# Fitting a nanobody to a PIN domain surface

This site, on a PIN domain-containing protein from Gammaproteobacteria, mixes nonpolar side chains with exposed backbone and charges of both signs. A binder has to cover the greasy surface while compensating any polar groups it takes out of water.

Target sequence: MNNRVLCDTCILIDFANGRSRQLADLHSQNIQLFINPVIELELLQGARNKTEMQKLEKILSMFHHLEMPSEVFSVARQLIKQYSLSHGLRLADALIAATALVYGLELLTVNKKDFRFVPKLVLYTK

Starting nanobody: QVQLQESGGGLVMTGGSLRLSCAVSGRTSSIRVMAWFRQAPGKEREFVSGMRVSVGATYSADSVKDRFTISRDKTKNTVYLQMNSLKPEDTAVYYCAASEEYVGNGNVEVSDFDYWGQGTQVTVSS

The structures here are modeled, so every effect on binding is a prediction rather than a measurement. Numbering runs sequentially along each chain, without an antibody scheme.

## The CDR contacts

Step 1 applies R32Y/R52E to the starting design. In CDR1, R32 forms a salt bridge with target E71 and a hydrogen bond with Q78. In CDR2, R52 hydrogen-bonds to the backbone of target L101 and lies against target V102, Y103 and G104. The variant is far inferior by the score. It has no reliable placement, perhaps because two positively charged donors disappear together.

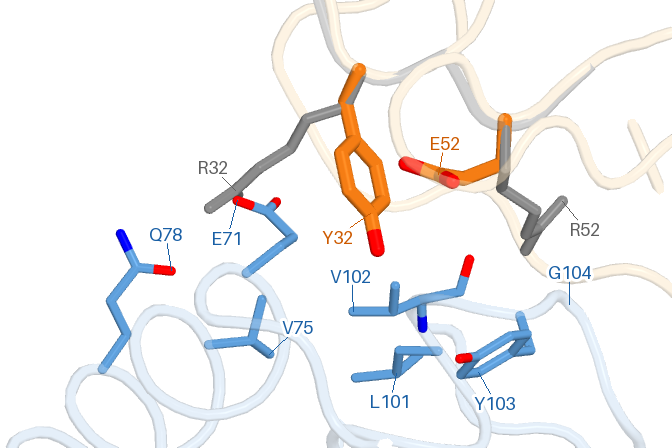
R32Y/R52E overlaid on the earlier pose near target E71, Q78 and L101, with old side chains gray, new ones orange and target residues blue. Here and below, any dashes link polar atoms that lie close in one sampled model; a bond that most other predictions lack is treated as absent in the text.

Step 2 makes V103Y/G104L in CDR3, where V103 grazes target K120 and binder G104 brushes target K120 and V122. By the score, this pair is markedly inferior. The binding geometry is uncertain; added bulk or lost glycine flexibility may disturb the loop.

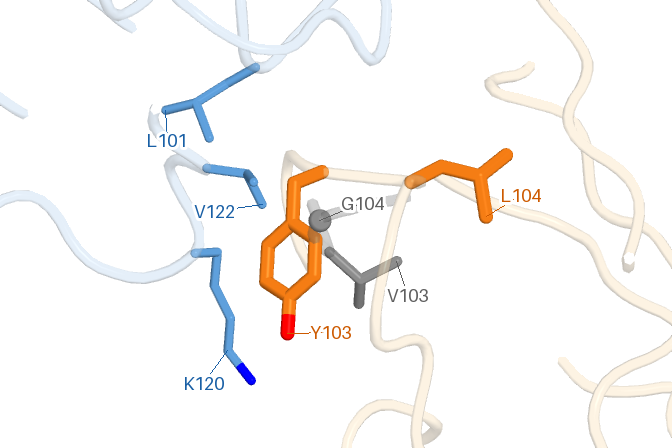
V103Y/G104L on the earlier pose, beside target L101, K120 and V122.

Step 3, V55W, enlarges a CDR2 residue that rests on target V102 and Y103. The result is far inferior by the score. No dependable pose emerges, suggesting that an indole ring does not fit where the compact valine does.

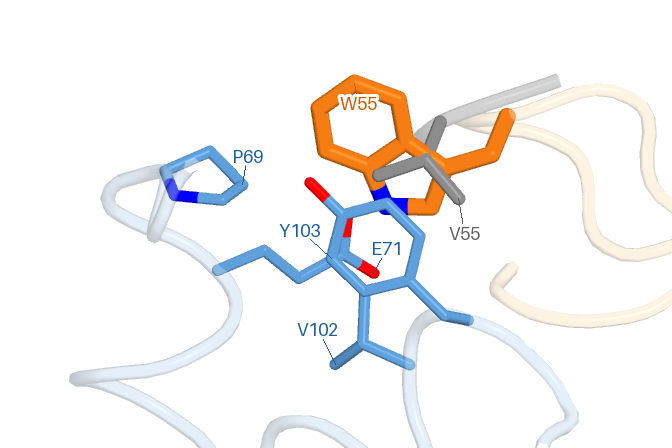
V55W with target P69, E71, V102 and Y103.

Step 4 combines R32Y/G104A, replacing the partner of target E71 and Q78 and the glycine skimming target K120 and V122. It scores as greatly inferior, and the starting design remains the current lead. The complex is unresolved. Losing the salt bridge is a plausible cause, though the alanine may contribute.

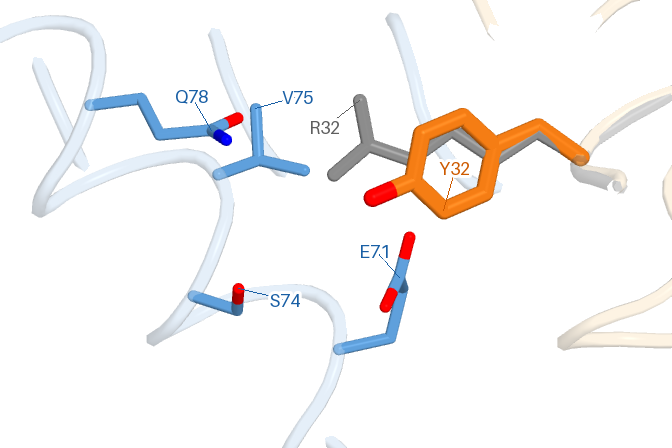
R32Y superimposed on the earlier pose, near target E71, V75 and Q78.

Step 5 introduces S54A/G104R. S54 in CDR2 sits against target E71, while binder G104 only just reaches target K120 and V122. This design is superior by the score and becomes the current lead. A54 keeps the E71 contact, and R104 now packs against K120 and V122. Arginine's long chain may add enough contact to offset having its positive charge near the lysine, but neither substitution can be credited alone.

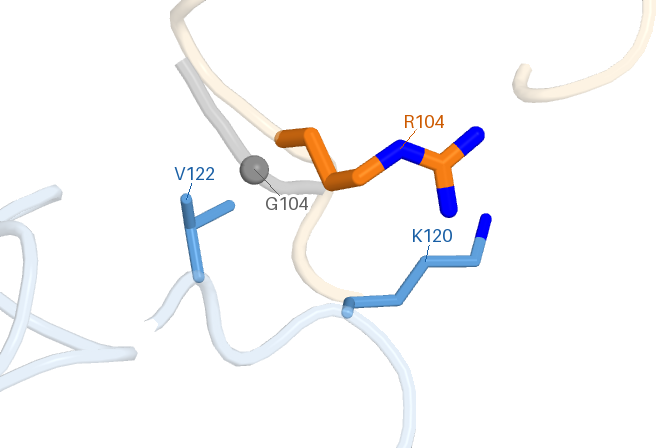
G104R beside target K120 and V122.

## Hydrogen bonds and the nonpolar patch

Step 6 makes R52S/Y102F. In the current lead, R52 bonds to the backbone of target L101 and touches target Y103 and G104. Y102, in CDR3, hydrogen-bonds to target E71 and lies against E71, L101 and V102. The score marks the variant as far inferior. Its pose is unreliable, possibly because serine cannot reach as far as arginine and phenylalanine lacks tyrosine's hydroxyl.

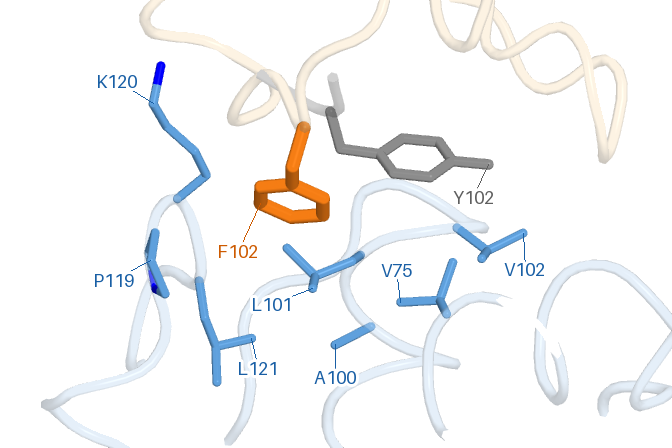
Y102F laid onto the earlier pose, among target V75, L101, V102 and K120.

Step 7, R52N/Y102F, alters the same partners of the target's L101 backbone and E71. Again the design is much inferior by the score, with no trustworthy pose. Asparagine's amide does not rescue the pair, and the cost could lie at either position or both.

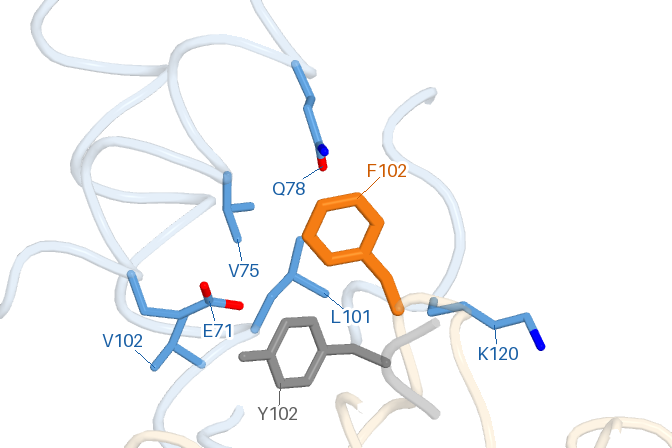
Y102F on the earlier pose, with target E71, Q78, L101 and V102.

Step 8 is N105A in CDR3, where the asparagine touches target G104 and hydrogen-bonds to its backbone. Alanine proves superior by the score, so the current lead now carries S54A/G104R/N105A. The side-chain hydrogen bond is gone, but A105 nestles against target G104 and L105. A methyl group may fit this loop more closely, and the old bond may not have repaid the cost of stripping water from an amide.

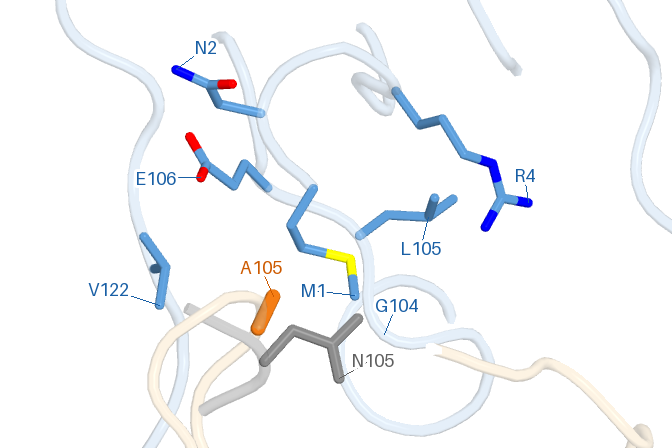
N105A beside target G104, L105 and E106.

Step 9 tries Y59S/Y102V. Y59 in CDR2 has only a glancing contact with target M1, whereas binder Y102 bonds to target E71 and covers E71, V75, L101 and V102. A far inferior score follows, and the binder cannot be placed with confidence. Valine probably cannot span the patch as tyrosine does, although an effect of Y59S is not excluded.

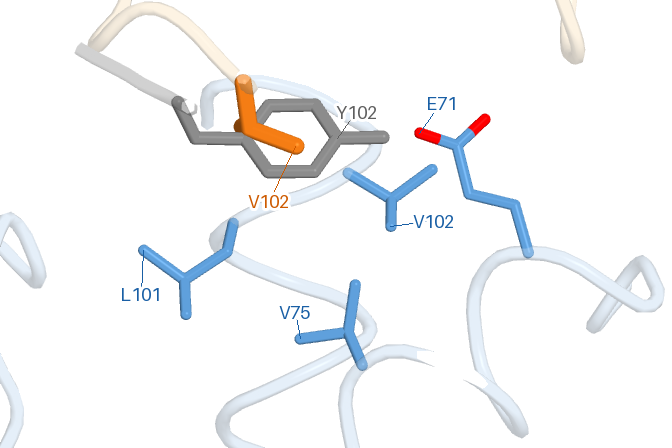
Y102V with target E71, V75, L101 and V102.

Step 10, V55F, returns to the binder valine lying on target V102 and Y103. Phenylalanine is far inferior by the score. Like tryptophan, it yields no convincing pose, which strengthens the inference that this position has little room for an aromatic ring.

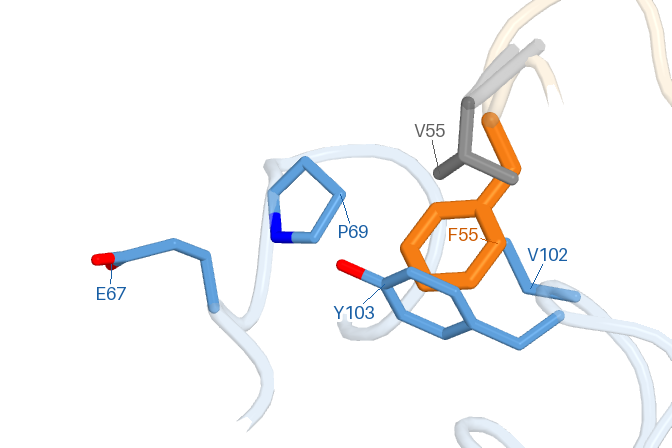
V55F overlaid on the earlier pose, near target P69, V102 and Y103.

## CDR3 and the surroundings of target E71

Step 11 restores two starting residues with R104G/A105N. Binder R104 rests on target K120 and V122, and A105 on target G104 and L105. Against the current lead, the reversion is far inferior by the score. The glycine again hardly meets the target, while the asparagine regains its backbone bond but gives up target L105. Since A54 is still present, the packing at binder positions 104 and 105 likely explains much of the current lead's advantage.

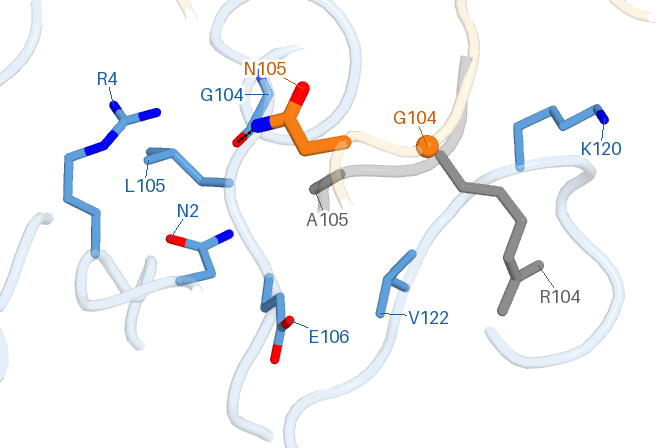
R104G/A105N with target G104, L105, K120 and V122.

Step 12 makes R32N/A105S, changing the arginine that engages target E71 and Q78 and the alanine against target G104 and L105. The pair ranks as greatly inferior by the score, and its contacts cannot be assigned reliably. Short, neutral asparagine cannot form the salt bridge, and serine may add a poorly satisfied hydroxyl; either could be responsible.

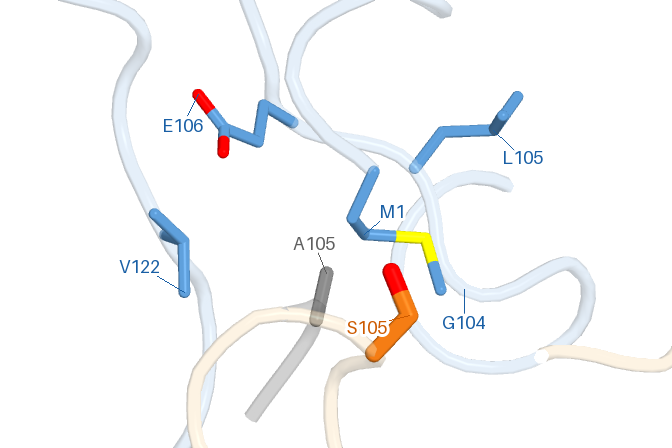
A105S on the earlier pose, beside target G104, L105 and E106.

Step 13, Y102G, removes the binder side chain that bonds to target E71 and covers V75, L101 and V102. By the score, glycine is far inferior. Its backbone gains a hydrogen bond to target K120, and binder R32 picks up target V75. However, binder R52 loses target V102, and A105 loses target G104 and L105. The tyrosine therefore seems to seat its neighbors as well as make contacts of its own.

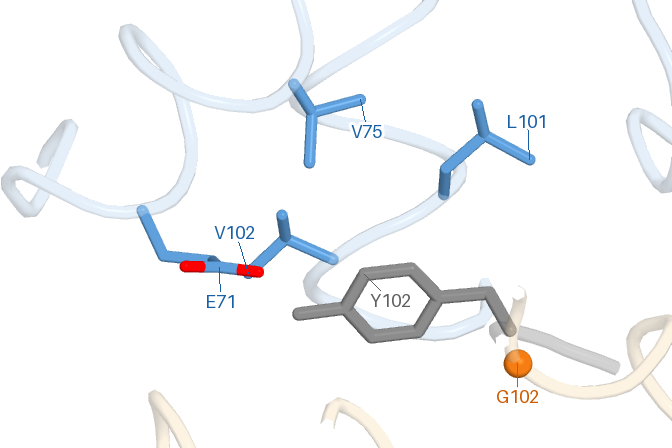
Y102G with target E71, V75, L101 and V102.

Step 14 places G106Y in CDR3, at a glycine with no persistent target contact. The substitution is inferior by the score, even though Y106 packs against target E106 and V122. These contacts do not explain the decline; the loop may need glycine's backbone freedom.

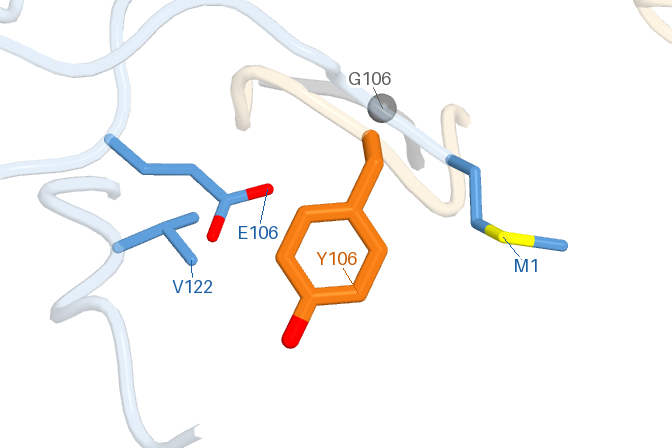
G106Y near target M1, E106 and V122.

Step 15 tests A54R/Y102F. Binder A54 touches target E71, and Y102 bonds to that glutamate while covering target V75, L101 and V102. The score is far inferior, and no credible pose results. Arginine might crowd the site despite its complementary charge. Every variant containing Y102F fares badly, which suggests that the hydroxyl matters, but that substitution is never tested alone.

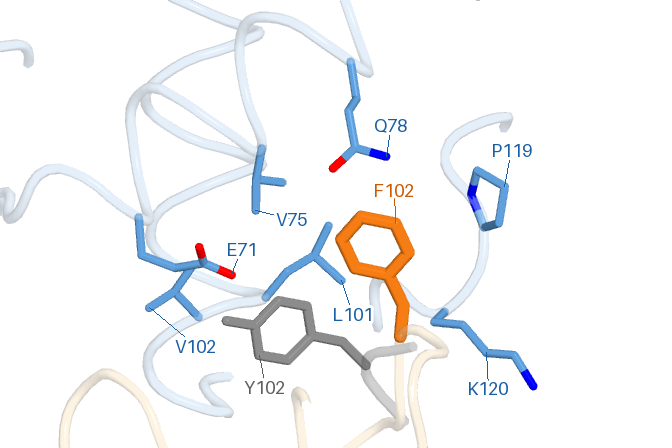
Y102F superimposed on the earlier pose, among target E71, V75, L101 and V102.

## The whole interface

The best design is S54A/G104R/N105A, from step 8. It is far superior to the start by the score, and its interface is predicted with confidence.

Final nanobody: QVQLQESGGGLVMTGGSLRLSCAVSGRTSSIRVMAWFRQAPGKEREFVSGMRVAVGATYSADSVKDRFTISRDKTKNTVYLQMNSLKPEDTAVYYCAASEEYVRAGNVEVSDFDYWGQGTQVTVSS

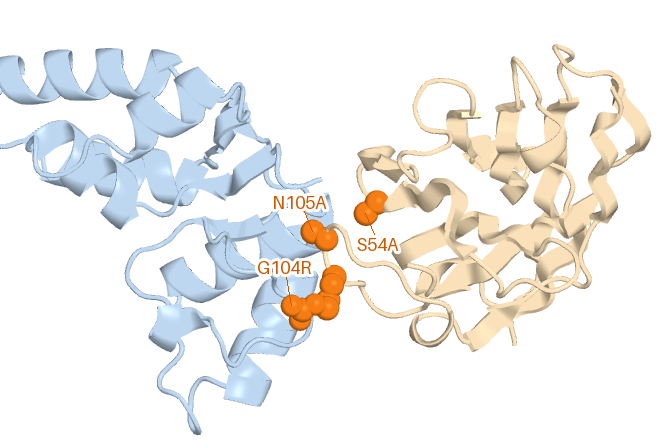
The final complex, with the target pale blue, the binder pale orange and side chains that differ from the start as orange spheres.

The predictions favor a binder that meets target E71 with both an arginine at position 32 and a tyrosine at 102, whose ring also covers target V75, L101 and V102. They favor keeping binder R52 for the target's L101 backbone and a compact valine at 55. The evidence for both arginines comes only from paired substitutions. Alanine is accommodated at 54, and binder D112 retains a salt bridge to target K120 whose importance is untested.

Along CDR3, predicted binding favors arginine at 104, lying against target K120 and V122, and a small nonpolar residue at 105, against target G104 and L105. The models argue against aromatic rings at binder position 55, tyrosine in place of glycine at 106, and shortening Y102, even when such a substitution brings new contacts.